A lone proline, flanked by leucines in the loop that ends the chain, marks the site on this target, a YdhG-like domain-containing protein from Gammaproteobacteria. Helices bearing both nonpolar and charged side chains form the rest of the site. The binder is a nanobody of 118 residues, numbered sequentially rather than by an antibody scheme.

Target sequence: MQSDIENKFDAYPADARQRLYEIRRLIFEMADELKLGVITEELKWGEASYCSKIGSPIRLDWKEKHPNQVSLFVHCQTQLMETYKELYADRLAFVGKREIQLPLSAPMPLTELRSCIAMALQYHQLKHLPLLGA

Starting binder: QVQLVESGGGLVQPGGSLRLSCAASGFDFSRYGMNWYRQVPGQGLEWVTSITIGGLTHYADSVKGRFTVSRDNPKSTVSLQMNSLKPEDTGVYYCMAVVFSPGIIMHWGQGTQVTVSS

Here is the predicted structure of the unmutated complex.
């Protein structure tokens, strides 16, 4: 059991906590569907971090200063955010080079989010392609 | 179900030209980049060219100036114009798309044979 991350998420408001667990479940489902093996789940710099053997890390968190959303973070020096913006600027909200903002008041954008997660989890397989093949 | 079907391969003499086509179905073609790879006999898969959703093109050094990739979004096709063909261009050419739904991220066509021989 990953008690540090569960303790962190369980301390958040119920709606944020529920959404973070839904995204976590989606990450593990995608890893299974893509046959990526074990996902390394660990707390890094205060954020829940998820990484496959061939991917770039995904981080999940909720911040008190933005209580009505959760965030998915990617590594700022990858092609991930650039690719996400090219594909989904009209459907997802982005901040800077690493953050997707997911409002709690809106349904989870499963189609777009599955795409973003799969690219991160398979980053090394895709990184030779311009815009990761997009 | 995602489907990619290549066509236009054949036998051509050195210096000749061929135009390959890839017909795509089962996904929203206009929202995805398209890629060409080739399998040269005795070697692994080699990336040849990509075209992004915005129409930007990228080429391997070995084909720059000789090959031109284009896309026709209304017809859901990507084309590869191959000029000044060399024997080392011989191989099976595949189109590839990175698509989700459900679960599979890379989709490959069956390939089309290009043979450059005198």
């Amino acid at each position: 059991m990953q008690s540090d991350i569960e303790n962190k998420f369980d301390a958040y408001p119920a709606d944020a906590r529920q959404r973070l667990y839904e995204i976590r479940r989606l990450i593990f489902e995608m890893a299974d569907e893509l046959k990526l093996g074990v996902i390394t789940e660990e707390l890094k710099w205060g954020e829940a971090s998820y990484c496959s053997k061939i991917g770039s890390p995904i981080r999940l968190d909720w911040k008190e200063k933005h209580p009505n959303q959760v965030s998915l973070f990617v590594h700022c020096q990858t092609q991930l955010m650039e690719t996400y913006k090219e594909l989904y600027a009209d459907r997802l909200a982005f901040v800077g080079k690493r953050e997707i903002q997911l409002p709690l008041s809106a349904p989870m954008p499963l189609t777009e989010l599955r795409s973003c997660i799969a690219m991160a989890l398979q980053y090394h397989q895709l990184k030779h392609l311009p815009l990761l093949g997009a | 179900q995602v489907q990619l079907v290549e066509s236009g391969g054949g036998l051509v003499q050195p210096g000749g030209s061929l135009r390959l086509s890839c017909a795509a179905s089962g996904f929203d073609f206009s929202r995805y980049g398209m890629n060409w790879y080739r399998q040269v006999p005795g070697q692994g898969l080699e990336w040849v060219t990509s075209i992004t959703i915005g129409g930007l093109t990228h080429y391997a050094d070995s084909v720059k100036g000789r090959f031109t990739v284009s896309r026709d979004n209304p017809k859901s096709t990507v084309s590869l114009q191959m000029n000044s063909l060399k024997p080392e261009d011989t191989g099976v050419y595949y189109c590839m798309a990175v698509v989700f739904s459900p679960g599979i991220i890379m989709h490959w066509g069956q390939g089309t044979q290009v043979t450059v021989s005198s």

All structures and binding outcomes here are computed, not measured. At the start, the binder's framework residues Y37 and W47 rest on the target's terminal loop, CDR2 reaches target E86, L87, P130 and L131, and CDR3 lies along target R114 to L126. Each round mutates the template, meaning the best design so far.

## Round 1

Q: Is R31Y+I105E worth making?

A: Probably not; binding is predicted to fall, so the template stays. Binder R31 hydrogen-bonds to the backbone of target L87, though it sits near the like-charged target R91. Binder I105 rests against target A118 and Q122. The mutant has no reliable pose, so the cost could lie in the lost arginine bond or in placing a charge beside alanine.

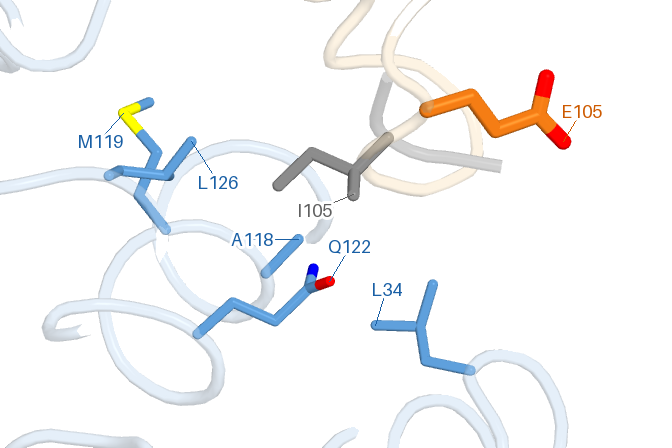
I105E near target A118 and Q122, with the old side chain gray, the new one orange and target residues blue. In every panel, a dashed line is a polar contact in that particular model; the text follows the consensus of the predictions, so the two can differ.

## Round 2

Q: What is the expected effect of S50L+L56N+F100Y+S101Y?

A: It is expected to enhance binding, and it becomes the template. The binder shifts its pose. In CDR2, position 50 moves from target P130 to L131 and A134, while N56 gives a previously idle position a hydrogen bond to target E86.

In CDR3, F100 lay against target R114, S115, A118 and M119. Y100 instead meets M119 and L126 and hydrogen-bonds to the backbone of target L132 and A134. Binder Y101, unlike the unengaged serine, covers target M30 and R114 and bonds to E33. Tyrosine plausibly suits both places by pairing a broad ring with a polar tip.

Elsewhere, binder N35 gains a bond to the target G133 backbone, and binder T52 leaves target L131 to bond with E86. Binder Y37 and H58 release target H128 and P130, respectively. No single mutation can take the credit.

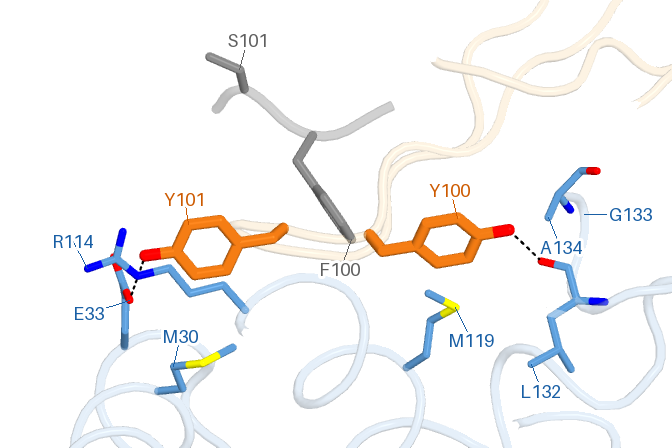
F100Y+S101Y among target M30, E33, R114, M119 and L132 to A134, with the old binder laid onto the new pose.

## Round 3

Q: How does T52Y+N56A change binding?

A: It erodes predicted binding sharply and is dropped. Binder T52 and N56 both hydrogen-bond to target E86. Alanine's side chain cannot do so, and tyrosine may be too bulky at 52, but with no dependable pose these remain inferences.

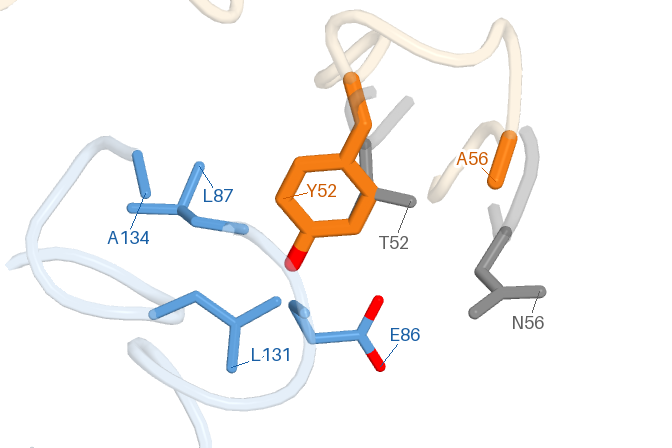
T52Y+N56A near target E86, L87, L131 and A134.

## Round 4

Q: Does T52V help, hurt or make no difference?

A: It helps in the prediction and joins the template. Valine gives up threonine's hydrogen bond to target E86 but still presses against that residue. Farther off, the binder Y100 backbone bonds to target Q122, and binder Y101 reaches target L34. A compact, branched shape seems to matter more at 52 than a hydroxyl.

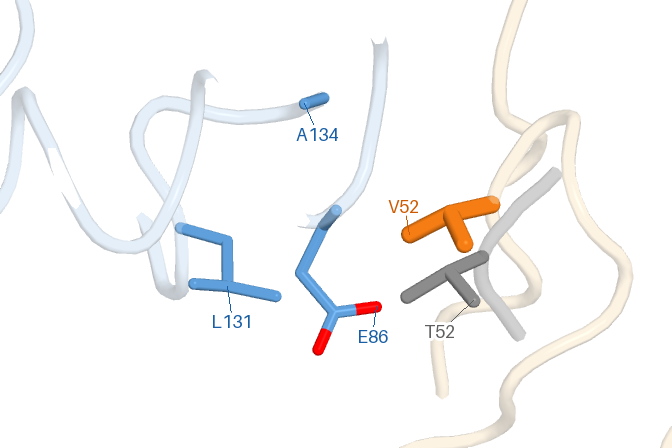
T52V beside target E86, L131 and A134.

## Round 5

Q: Would you expect V98F+Y101F to help the binder engage?

A: No, it is predicted to hinder engagement badly, and the template stands. Binder V98 sits against target G133, where a ring may not fit. Phenylalanine at 101 lacks the hydroxyl for bonding to target E33. The mutant cannot be placed with confidence, and either change could be responsible.

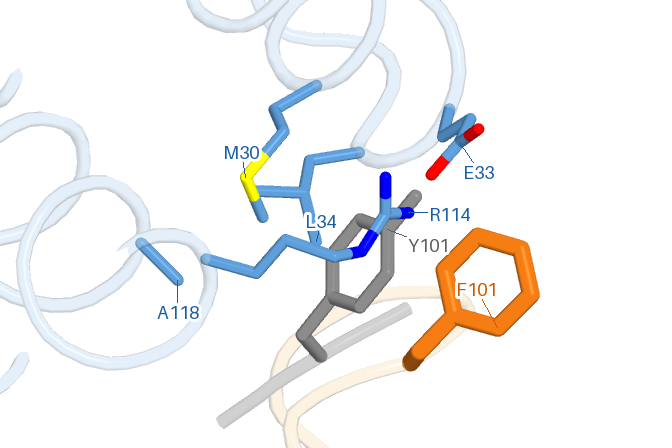
Y101F among target M30, E33, L34 and R114.

## Round 6

Q: Would I104L be a gain or a loss?

A: A predicted gain, and it is carried forward. Both side chains at this CDR3 position touch target Q122, Q125 and L126. Leucine's branching may fit the helix better, but the contacts do not explain the difference.

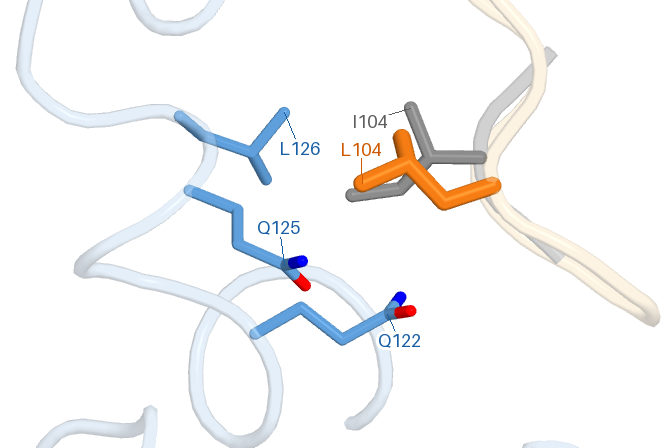
I104L against target Q122, Q125 and L126.

## Round 7

Q: Is N56Y+V98P+Y100F+Y101N worth making?

A: Probably not; a steep fall in binding is predicted, and the template is unchanged. The set replaces the asparagine bonded to target E86, puts proline beside target G133, removes the hydroxyl suited to the target's terminal backbone, and takes the ring off target M30 and L34. No trustworthy pose emerges to separate these possible costs.

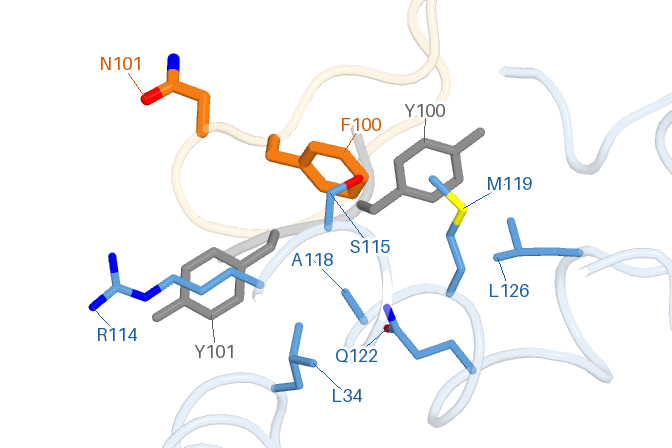
Y100F+Y101N near target L34, R114, M119 and L126, with the variant laid onto the earlier pose.

## Round 8

Q: What effect should Y101M have?

A: It is expected to diminish binding greatly, so tyrosine stays. Binder Y101 spans target M30, E33, L34 and R114, whereas methionine touches only R114 and A118 and makes no bond to E33. Binder N35 also loses its bond to target G133, and binder Y100 loses target L126 and its bond to L132. This single mutation suggests that Y101 steadies the wider interface.

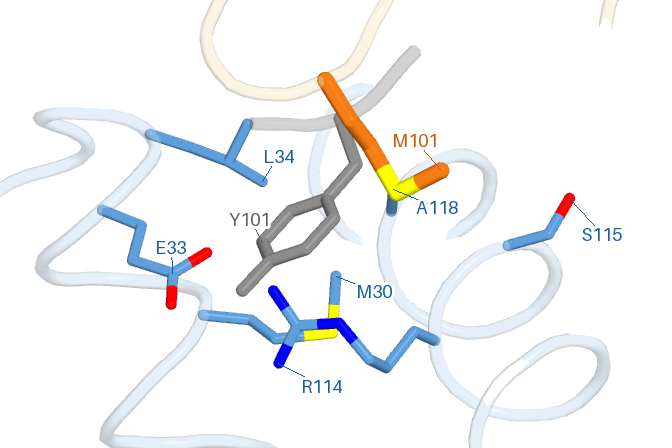
Y101M among target M30, E33, L34, R114 and A118.

## Round 9

Q: What does I53W+M106F do to binding?

A: It boosts modelled binding, and both mutations enter the template. In CDR2, I53 touched only target L87; tryptophan adds Y88 and a hydrogen bond to the L87 backbone. In CDR3, F106 keeps methionine's contact with target L129 and adds L126. Both rings probably cover more nonpolar surface, though their shares are unknown.

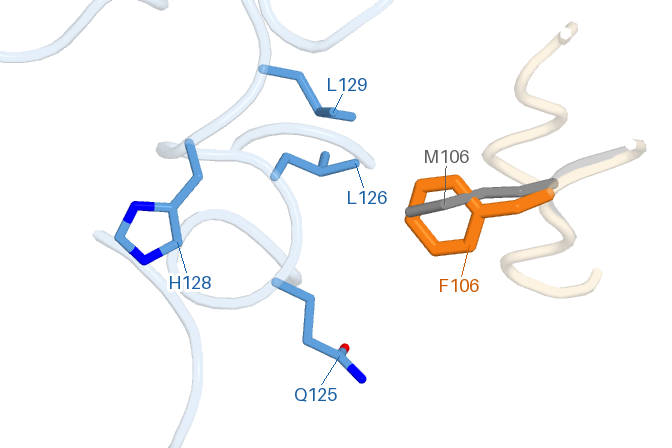
M106F beside target Q125, L126, H128 and L129.

## Round 10

Q: Is G103P+F106W helpful, harmful or neutral?

A: Very harmful, by prediction, and it is set aside. Binder G103 only grazes target L34, but proline may forbid a backbone turn that glycine allows. Tryptophan may overfill the space binder F106 occupies by target L126 and L129. Without a settled pose, neither idea can be checked.

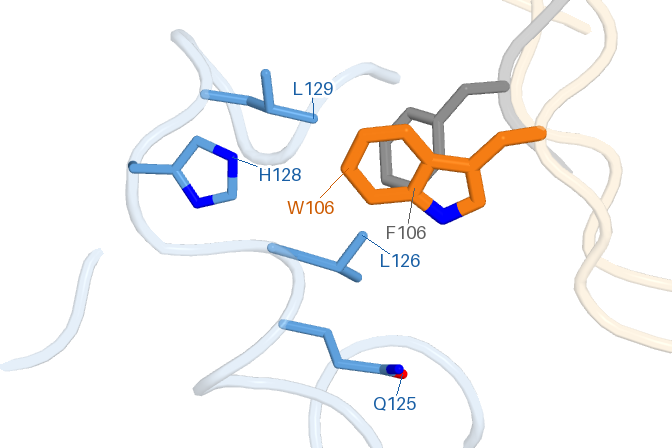
F106W beside target Q125, L126, H128 and L129.

## Round 11

Q: Should H58R+Y101N+L104Y+F106N help the binder engage?

A: No, computed engagement is far weaker, so none is kept. Binder H58 bonds to target E86 and leans on L131; arginine complements that charge but is longer. The asparagines remove binder rings from target L34 and L129, and tyrosine adds bulk by target Q122. The pose is uncertain, though round 8 makes losing Y101 a likely contributor.

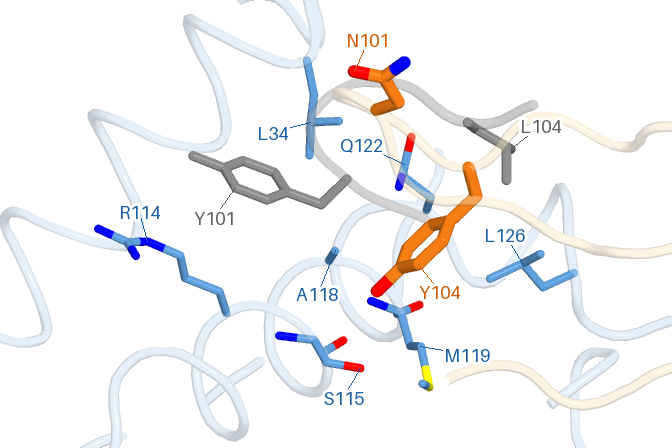
L104Y+Y101N near target L34, R114, Q122 and L126, with the variant laid onto the earlier pose.

## Round 12

Q: Is G33N+P102I+G103S+L104M a gain or a loss?

A: A large predicted loss, and the template holds. Binder G33, in CDR1, just brushes target A134, as binder P102 and G103 do target L34. Only L104 is well seated, on target Q122, Q125 and L126. Replacing glycines and proline may reshape the loops, but no convincing pose shows this.

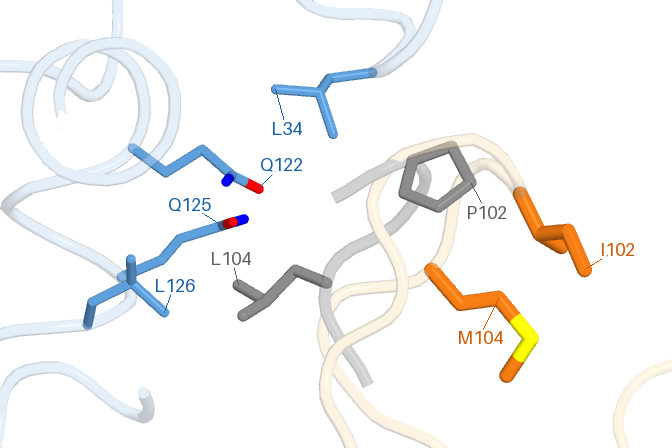
L104M+P102I near target L34, Q122, Q125 and L126.

## Round 13

Q: Is Y32L+W53F worth making?

A: Probably, yes. A gain in binding is predicted, and the template takes both. Binder position 32, in CDR1, has no lasting target contact before or after. F53 stays on target L87 and Y88 without tryptophan's hydrogen bond, while binder V52 and H58 gain packing against target L87 and E86, respectively. A smaller ring may let CDR2 settle closer, though L32 could act indirectly.

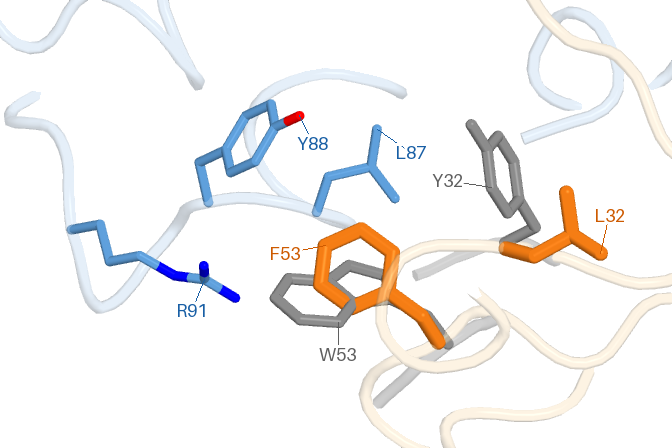
W53F+Y32L near target L87, Y88 and R91.

## Round 14

Q: What is the expected effect of Y100L+F106L?

A: It is expected to diminish binding, so both rings stay. Binder L100 keeps target M119 and L126 and adds A118, but the hydrogen bonds to Q122, L132 and A134 vanish. Binder L106 leaves target L126 and scarcely reaches L129. Binder Y101 and L104 also slip from target R114 and Q122, respectively. Nonpolar character alone seems insufficient at one or both positions.

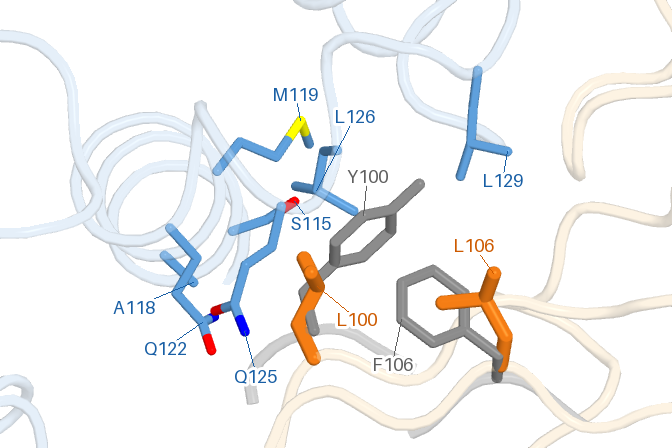
Y100L+F106L along target A118, M119, Q122, L126 and L129.

## Round 15

Q: How does P102L change binding?

A: It erodes modelled binding severely and is discarded. Binder P102 only skims target E33 and L34, and leucine finds no steady partner. Binder G33 gains a backbone bond to target A134, but binder V98 loses target G133, and binder Y101 loses target M30 and its bond to E33. Proline probably holds CDR3 in the shape that positions its neighbour.

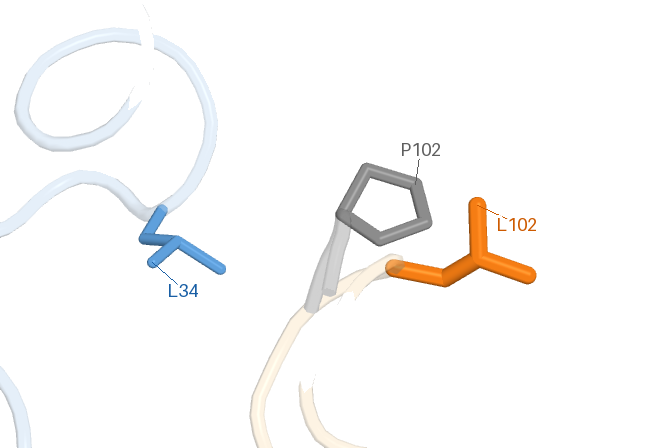
P102L beside target L34.

## The resulting design

The best design is the template from round 13, predicted to bind far better than the start, with a confidently modelled interface. It carries Y32L+S50L+T52V+I53F+L56N+F100Y+S101Y+I104L+M106F.

Final binder: QVQLVESGGGLVQPGGSLRLSCAASGFDFSRLGMNWYRQVPGQGLEWVTLIVFGGNTHYADSVKGRFTVSRDNPKSTVSLQMNSLKPEDTGVYYCMAVVYYPGLIFHWGQGTQVTVSS

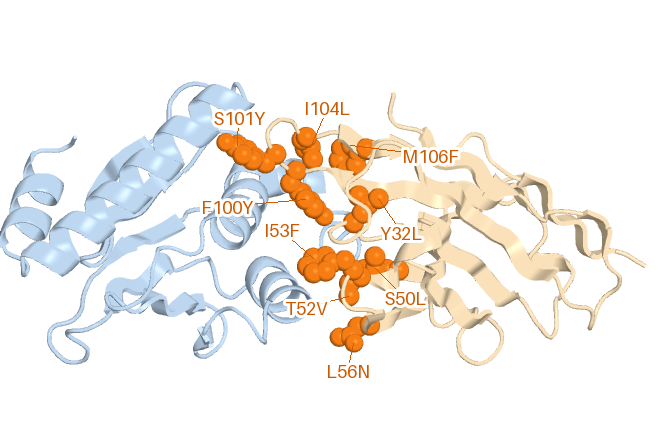
The final complex, with the target pale blue, the binder pale orange and side chains that differ from the start as orange spheres.

The predictions favor a CDR3 led by tyrosines: Y100 to link target M119 and L126 with the terminal backbone, and Y101 to cover target M30 and L34 while bonding to E33. They favor proline at binder 102, leucine at 104, and phenylalanine at 106 against target L126 and L129. In CDR2, the preferred design has leucine at 50 on the target's terminal loop, compact valine at 52, phenylalanine at 53 on target L87 and Y88, and polar N56 and H58 facing target E86. Above all, the predictions argue against replacing Y101 or P102. Less certainly, since these mutations came in groups, they disfavor bulky rings at binder 52 and 98, losing the tyrosine at 100, and replacing G103.